The target is an SCP2 domain-containing protein from Oceanobacillus.

Target sequence: MGEIEKLVEELENQLKINPEIVNEIESVVKVSLKDTKEEYILFLKGKNPYVTQEKINNVDCLIQIDTKDFIKLANNKLNTTMAYMTGKLKVKGNIAIALKLQEILQKYNAY

Starting nanobody, numbered sequentially along its chain: DVQLQASGGGSVQAGGSLRLSCVASQNISNIYDLGWYRQVPGSQRERVALILVDKTHYAGSVEGRFTISRDNAKNSIYLQMNNLKPEDSAVYYCRAADWDDYWGQGTQVTVSS

Predicted starting complex, target first:
Amino acid sequence: MGEIEKLVEELENQLKINPEIVNEIESVVKVSLKDTKEEYILFLKGKNPYVTQEKINNVDCLIQIDTKDFIKLANNKLNTTMAYMTGKLKVKGNIAIALKLQEILQKYNAY
Amino acid sequence: DVQLQASGGGSVQAGGSLRLSCVASQNISNIYDLGWYRQVPGSQRERVALILVDKTHYAGSVEGRFTISRDNAKNSIYLQMNNLKPEDSAVYYCRAADWDDYWGQGTQVTVSS
Repeated sequence: MGEIEKLVEELENQLKINPEIVNEIESVVKVSLKDTKEEYILFLKGKNPYVTQEKINNVDCLIQIDTKDFIKLANNKLNTTMAYMTGKLKVKGNIAIALKLQEILQKYNAY
Repeated sequence: DVQLQASGGGSVQAGGSLRLSCVASQNISNIYDLGWYRQVPGSQRERVALILVDKTHYAGSVEGRFTISRDNAKNSIYLQMNNLKPEDSAVYYCRAADWDDYWGQGTQVTVSS
């Protein structure tokens, strides 16, 4: 199992254990991995949040990032603002959602 | 579709000040990525100042001299430029970004020694 597949599995488990964490964000985030061209949908709203690779219309935020940097972001090891300013991280749509996602991951990554 | 109109450029002696304005055609209160960029011919456009949600960020070469601000009631973004230097001479562009990048047309700043 590769690093990205482990990350997705861990995120899915967190969403099952603590679905209420999405109350602070209530948004759909698309993550596009620039190096692999894989796409993930983080459906972070409602009572049953989930992760999928199925296409969903009408996402609120698109994050474009290399796999290694996304793993760092999810593990609270990436300065997201600096990554955005240097172009390691590209964001389309509502960037406040991307920063809220980072805050949520930082909070729960400490548990 | 958002249109941005930049103004306030001009010629000034080194040590002087200018205030750039950028007026949006629509309400921008829900746009959280706002900035000023500059370009010298033959070079890539560089970020000068950025409002990212509720925080400001500056290029090291202008920190302490330039201040970015927004006025949501006027749909406007500003750049106060103090203690100007000849190396600040460039075309300055405002930017607002959500799903699309919206760019102003540019305003020329020329600083003479």

All structures here are computer models, and the binding outcomes are predicted from them rather than measured.

## Round 1

Q: What does Asp33Asn+Asp98Asn do to the starting nanobody?

A: Predicted affinity decreases sharply, and the starting design remains the parent. In its CDR1, Asp33 lies against the target's Tyr84 and hydrogen-bonds to it, while Asp98 in CDR3 makes a backbone-to-backbone hydrogen bond with target Gly93. The substitutions remove negative charge with little change in shape, but the variant cannot be placed reliably, so the cause is unclear.

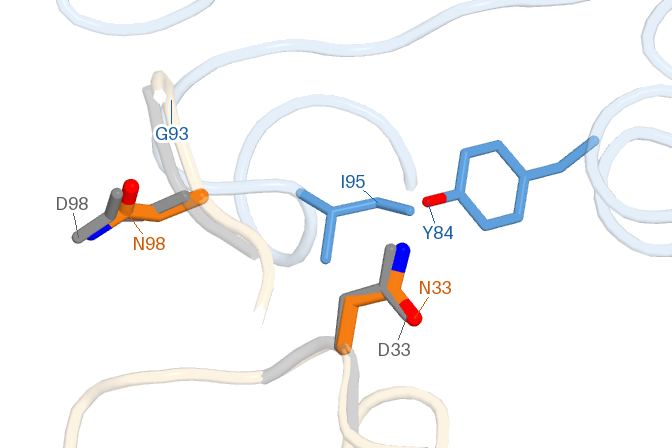
Asp33Asn+Asp98Asn laid onto the parent's pose near Tyr84, Gly93 and Ile95, with old side chains gray, new ones orange and target residues blue. Dashes in these pictures mark polar contacts in a single prediction; the discussion ignores those that don't recur across predictions.

## Round 2

Q: How does Asp33Leu fare?

A: The modelled interaction gets stronger, and this variant becomes the parent. Position 33 gives up its hydrogen bond to target Tyr84 for nonpolar contact with Met85, a natural partner for leucine. The pose also shifts: the binder's Tyr32 leaves target Asn94 and Ala96, settles against Tyr84 and Val91, and hydrogen-bonds to the Val91 backbone. The binder's Val53 loses contact with Ala96. The gain may owe as much to this reseating as to the leucine's own contact.

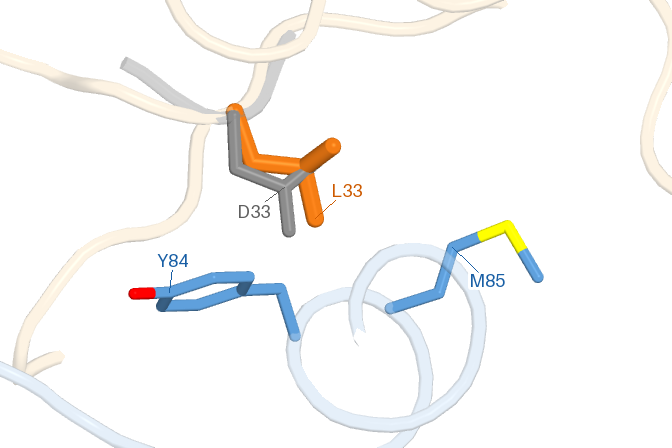
Asp33Leu beside target Tyr84 and Met85, with the old binder laid onto the new pose.

## Round 3

Q: What follows from Leu50Asn+Asp98His?

A: The pair is expected to reduce affinity greatly and is dropped. Leu50 in CDR2 rests against target Met85, which the polar asparagine only grazes. His98, like the aspartate before it, hardly reaches target Lys90 and Val91. Lost hydrophobic packing at 50 is a plausible cause, though the substitutions are not separated.

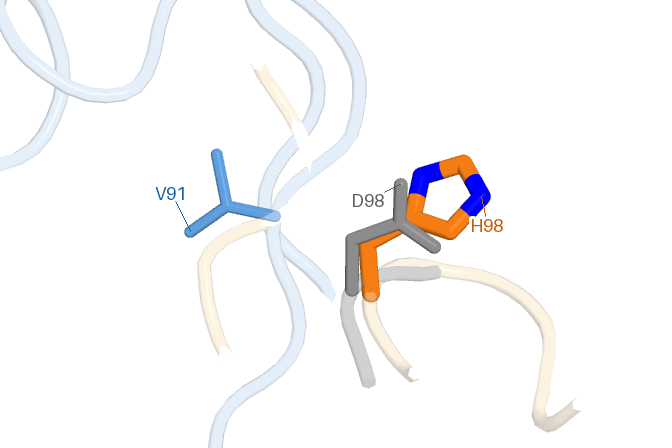
The Asp98His substitution near target Val91.

## Round 4

Q: What is the effect of Leu33Phe+Arg95Gln?

A: Predicted affinity falls steeply, with no dependable pose for the variant. In the parent, which stays, Leu33 contacts the side chain of target Met85 and Arg95 in CDR3 hydrogen-bonds to its backbone. A rigid phenyl ring might crowd that spot, and the shorter glutamine might not reach it.

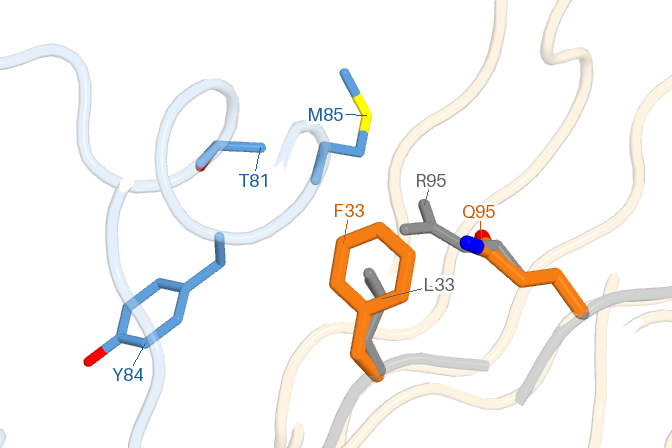
Leu33Phe+Arg95Gln laid onto the parent's pose near target Thr81, Tyr84 and Met85.

## Round 5

Q: What happens with Tyr32Gln?

A: It is predicted to diminish binding severely and is not kept. The parent's Tyr32 nestles among target Tyr84, Val91 and Ile95 and hydrogen-bonds to the Val91 backbone. Glutamine can form hydrogen bonds but has no broad aromatic face. This parent may depend on that packing, although the variant's placement is too uncertain to tell.

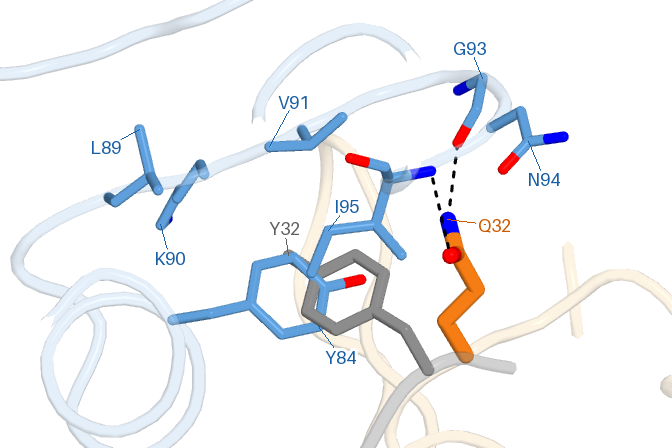
Tyr32Gln beside target Tyr84, Leu89 to Val91, and Gly93 to Ile95.

## Round 6

Q: Where does Leu52Pro+Asp98Asn lead?

A: The modelled interaction gets much weaker, without a trustworthy pose, so the parent stands. Leu52 in CDR2 lies against Thr81 and Tyr84 on a target helix, whereas Asp98 only brushes target Lys90 and Val91. Proline could shorten the reach of position 52 and distort its loop, but Asn98 may contribute too.

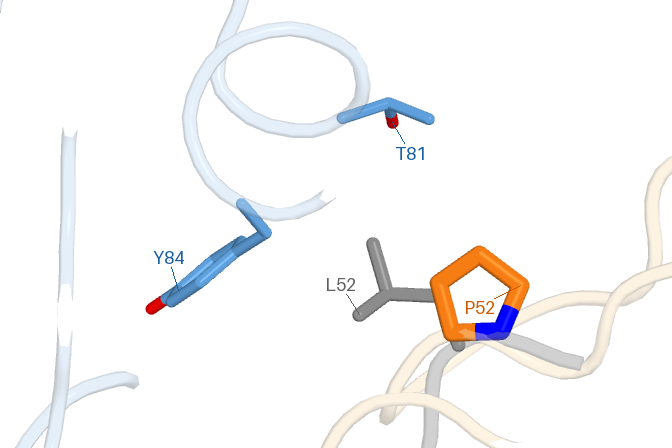
Leu52Pro next to target Thr81 and Tyr84.

## Round 7

Q: How about Tyr32Phe+Val53Ile?

A: A large decrease in affinity is predicted, and both are discarded. Phenylalanine lacks the hydroxyl with which Tyr32 can bond to the target's Val91 backbone. Isoleucine adds bulk where Val53, in CDR2, already meets target Ile95. Either could matter, and the model settles on no clear arrangement that would distinguish them.

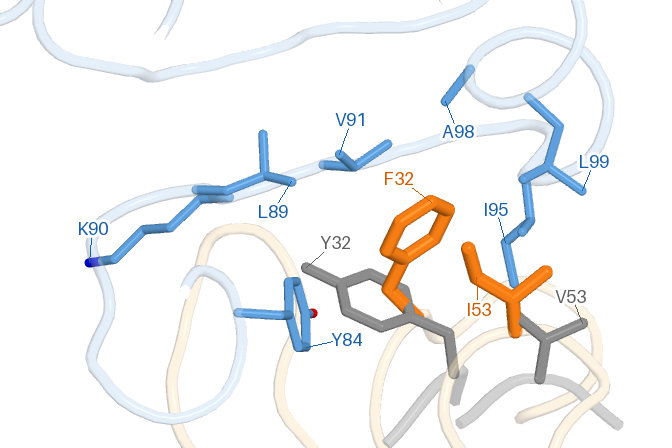
Tyr32Phe+Val53Ile among target Tyr84, Leu89 to Val91, Ile95, Ala98 and Leu99.

## Round 8

Q: What comes of Leu52Val+Asp98Gly?

A: Predicted affinity increases, and both substitutions pass into the new parent. The smaller Val52 keeps contact with target Thr81 and trades Tyr84 for Met85, while the binder's neighbouring Val53 now reaches Tyr84. Gly98 scarcely touches target Lys90, and the binder's Arg95 loses its hydrogen bond to the Met85 backbone. CDR2 may fit the helix more closely, or glycine may relax CDR3; neither substitution can be credited alone.

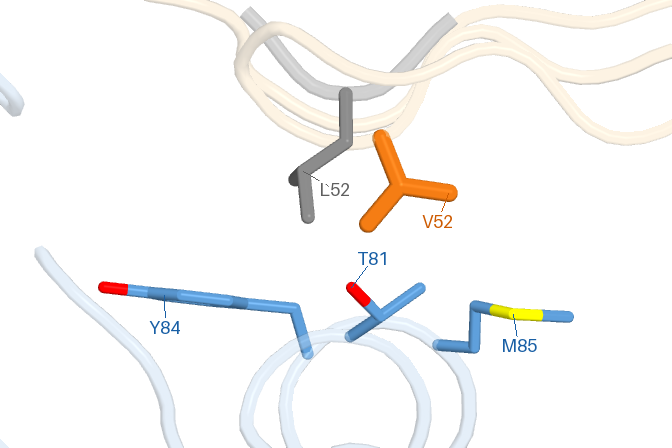
Leu52Val against target Thr81, Tyr84 and Met85.

## Round 9

Q: What does Asn30Asp+Tyr32Phe change?

A: The modelled interaction gets weaker, leaving the parent in place. In CDR1, Asp30 skims the target's Gly93 to Ile95 just as asparagine does. Phe32 still lies against target Tyr84 and Ile95 and picks up Lys90, but loses both packing and hydrogen bonding with Val91. The binder's Trp99 also loses a backbone hydrogen bond to Lys90. These losses suggest that a ring alone is insufficient at 32, though the new charge at 30 could play a part.

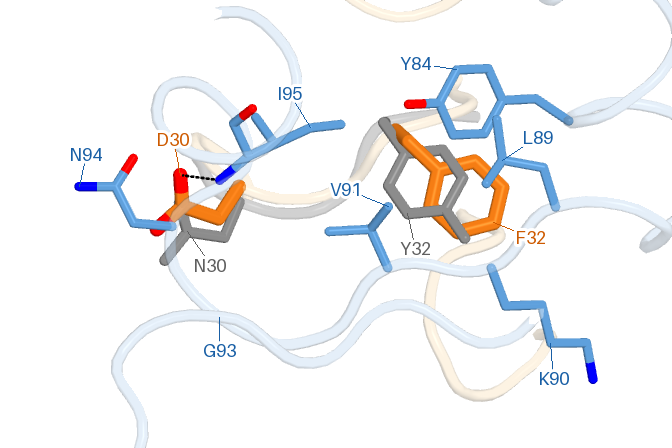
Asn30Asp+Tyr32Phe beside target Tyr84, Leu89 to Val91, and Gly93 to Ile95.

## Round 10

Q: What is the outcome of Asn30Ser+Tyr32Thr?

A: This combination is expected to reduce affinity and is set aside. Ser30 stays at the edge of the interface. Thr32 retains contact with target Tyr84 and Ile95, but its hydroxyl probably sits too near its own backbone to reach Val91 as tyrosine's does. The bond from binder Trp99 to target Lys90 disappears again.

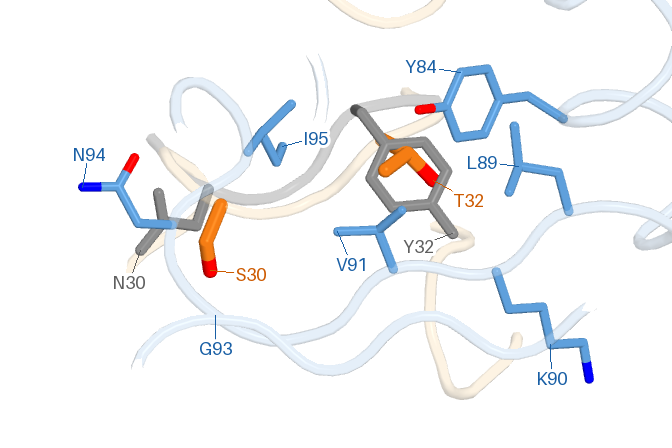
Asn30Ser+Tyr32Thr near target Tyr84, Leu89 to Val91, and Gly93 to Ile95.

## Round 11

Q: What does Leu33Asp do in the current parent?

A: Predicted affinity decreases greatly, so leucine stays. Asp33 leaves target Met85 and regains its hydrogen bond to Tyr84. The pose shifts, sending the binder's Tyr32 away from Tyr84 and Val91 and back to Asn94 and Ala96. A new hydrogen bond from framework Arg47 to the Met85 backbone does not compensate. This mirrors round 2 and supports the inference that position 33 governs how CDR1 is seated.

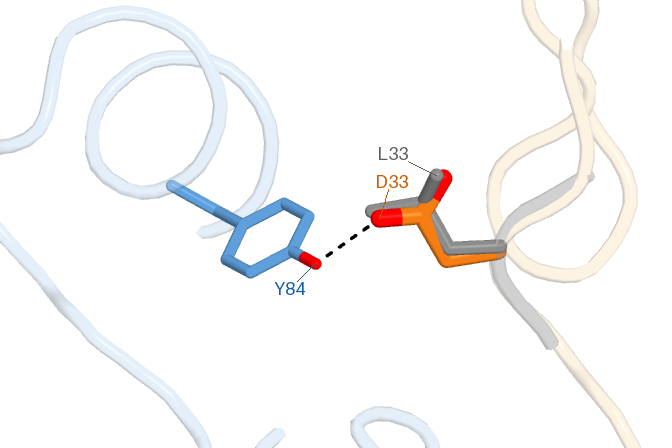
Leu33Asp by target Tyr84, with the old binder laid onto the new pose.

## Round 12

Q: Does Asn30Tyr make a difference?

A: Predicted affinity is essentially unchanged, and the parent is retained. Asn30 only grazes the target's Gly93 to Ile95, and tyrosine finds no lasting contact. In this parent, position 30 seems to contribute little, which hints that position 32 drives the losses in rounds 9 and 10.

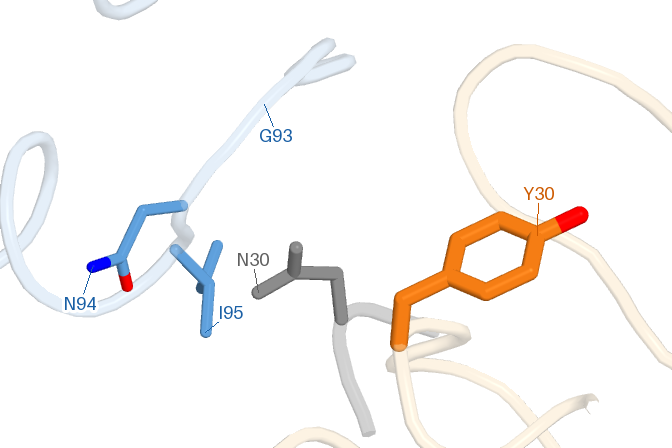
Asn30Tyr near target Gly93, Asn94 and Ile95.

## Round 13

Q: How does Asn30Pro+Tyr32Thr compare?

A: It is predicted to diminish binding and goes no further. Pro30 has only a faint contact with target Gly93. Thr32 again meets Tyr84 and Ile95 but misses Val91, and binder Trp99 loses its bond to Lys90. The similar result with serine or proline at 30 points toward the shared threonine.

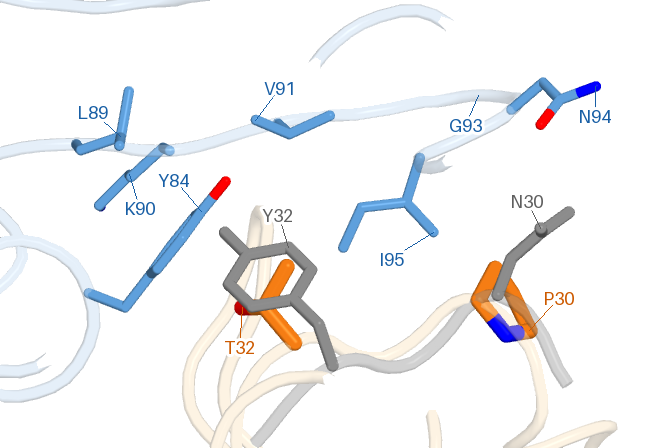
Asn30Pro+Tyr32Thr beside target Tyr84, Leu89 to Val91, and Gly93 to Ile95.

## Round 14

Q: What results from Tyr32Asn?

A: The modelled interaction gets far weaker, and tyrosine stays. Asn32 preserves the hydrogen bond to the target's Val91 backbone and the contact with Tyr84. However, it loses the packing against Val91 and Ile95, and the bond between binder Trp99 and target Lys90 goes too. The Val91 hydrogen bond is apparently not enough when a short side chain engages so little else.

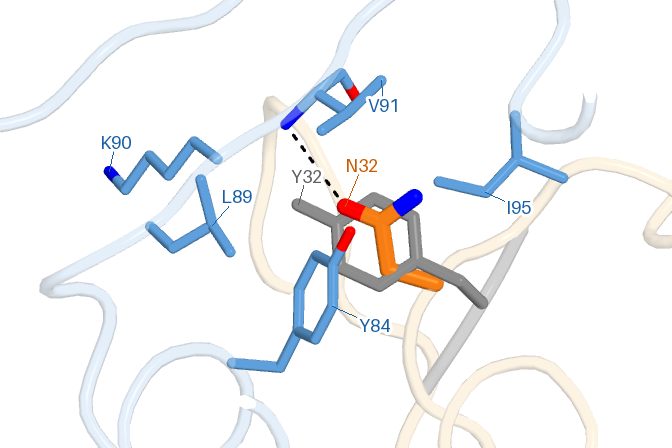
Tyr32Asn among target Tyr84, Leu89 to Val91, and Ile95.

## Round 15

Q: What is the effect of Leu33Phe+Gly98Pro?

A: The pair is expected to reduce affinity sharply and is not adopted. No reliable pose emerges. Phenylalanine replaces the leucine lying against target Met85, and proline stiffens CDR3 at a position just brushing target Lys90. Both variants containing Phe33 fare badly, which fits crowding, but each carries another substitution.

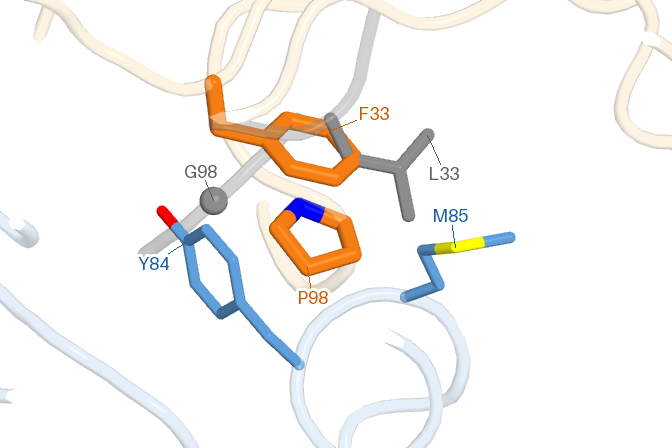
Leu33Phe+Gly98Pro, with target Tyr84 and Met85 drawn.

## Round 16

Q: What happens with Tyr32His+Leu33Asn?

A: Predicted affinity drops heavily, the binder's position becomes uncertain, and the parent holds. Histidine offers a smaller, more polar ring where Tyr32 meets target Tyr84, Val91 and Ile95. Asparagine replaces the nonpolar partner of target Met85. Disturbing these adjacent contacts together may leave CDR1 without an anchor.

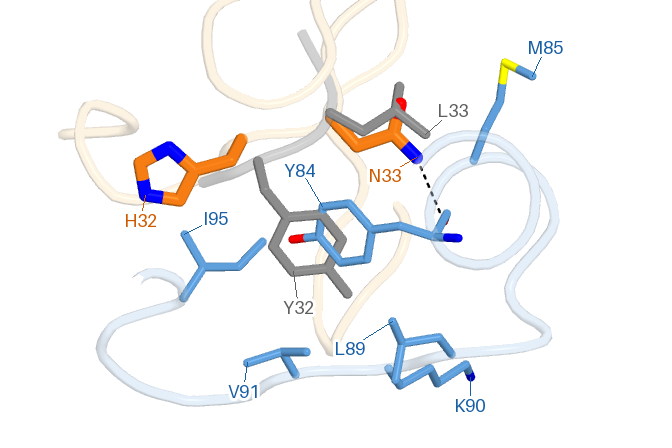
Tyr32His+Leu33Asn near target Tyr84, Met85, Leu89 to Val91, and Ile95.

## Round 17

Q: How does Tyr32Gln+His57Leu fare?

A: It is predicted to boost binding and becomes the parent. Gln32 stays against target Tyr84 and hydrogen-bonds to the backbones of Tyr84, Leu89 and Val91. Its amide can both donate and accept hydrogen bonds, and it reaches farther than asparagine's. The binder's Asn30 now lies against target Gly93 and Asn94 and bonds to the Ile95 backbone, although Trp99 loses its bond to Lys90. In CDR2, His57 rests on target Thr81, whereas Leu57 only skims Thr81 and Met85.

Tyr32Gln alone is strongly unfavorable in round 5, so its context seems to matter. Val52, Leu57 and Gly98 are all new since then, and the contacts do not reveal which makes the difference.

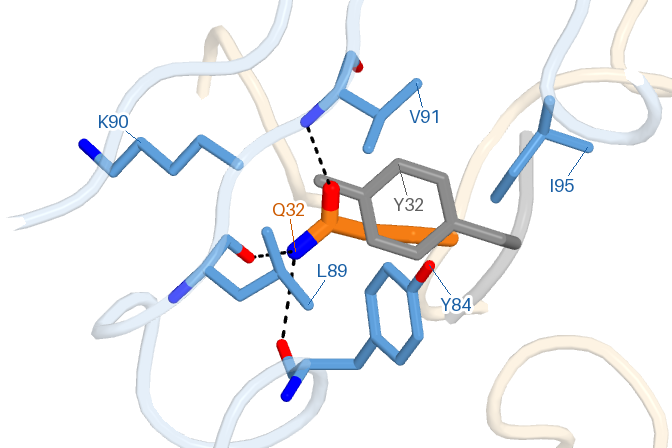
Tyr32Gln beside target Tyr84, Leu89 to Val91, and Ile95.

## Round 18

Q: What does Val53Asp do?

A: The modelled interaction gets much weaker, with no convincing pose, so valine is kept. Val53 occupies a hydrophobic patch formed by target Tyr84, Ile95 and Leu99. Aspartate would probably have to shed water there without finding a compensating positive charge.

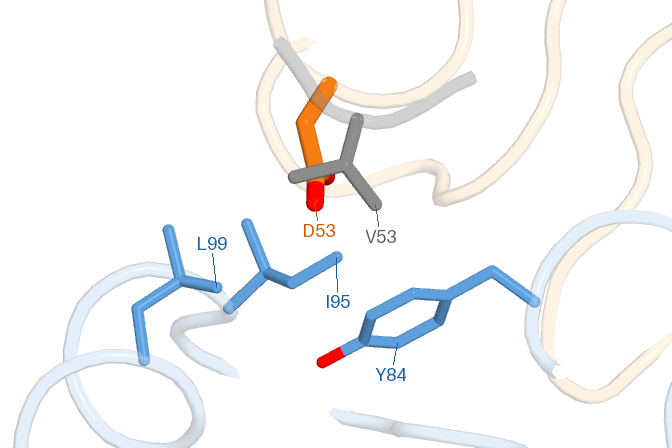
Val53Asp laid onto the parent's pose near target Tyr84, Ile95 and Leu99.

## Round 19

Q: And Leu57Ile?

A: Predicted affinity stays about level, and the parent keeps leucine. Both isomers make only glancing contact with target Thr81 and Met85, so the branching of this peripheral side chain seems to matter little.

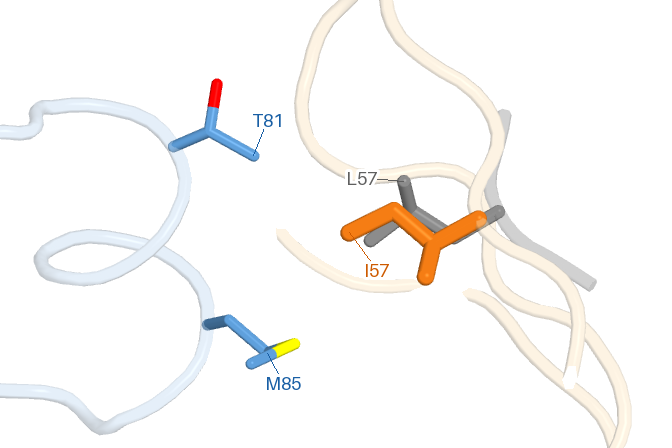
Leu57Ile near target Thr81 and Met85.

## The resulting design

The best design is the round 17 variant, carrying Tyr32Gln+Asp33Leu+Leu52Val+His57Leu+Asp98Gly. Its predicted affinity is far higher than the starting nanobody's, and its interface is modelled with confidence.

Final sequence: DVQLQASGGGSVQAGGSLRLSCVASQNISNIQLLGWYRQVPGSQRERVALIVVDKTLYAGSVEGRFTISRDNAKNSIYLQMNNLKPEDSAVYYCRAAGWDDYWGQGTQVTVSS

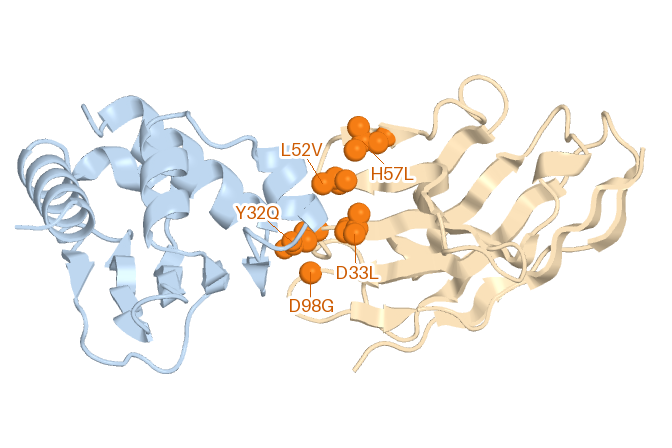
The whole final complex, with the target pale blue, the binder pale orange and side chains that differ from the start as orange spheres.

## What this target wants

The predictions favor compact nonpolar side chains against the target's helices. Binder Leu50 covers Met85 alongside framework Arg47, Val52 meets Thr81, Tyr84 and Met85, and Val53 fills the patch of Tyr84, Ile95 and Leu99. Leucine is preferred to aspartate at 33, perhaps for the pose it encourages, since it is not among the final design's main contacts.

At binder position 32, they favor a side chain long enough to bond to the target's backbone around Val91 while lying against Tyr84. Tyrosine does this, as does glutamine in the company of Val52, Leu57 and Gly98. Binder Asn30 then adds a bond to the Ile95 backbone. The large ring of Trp99, never substituted, spans the target's strand residues Leu62, Gln64 and Lys90 to Lys92. Position 57 accepts leucine or isoleucine.

The clearest things to avoid, by these predictions, are aspartate at 33 or 53 and asparagine at 32. Phenylalanine, threonine or histidine at 32, phenylalanine or asparagine at 33, asparagine at 50 and proline at 52 also look unfavorable, though each appears only alongside another substitution.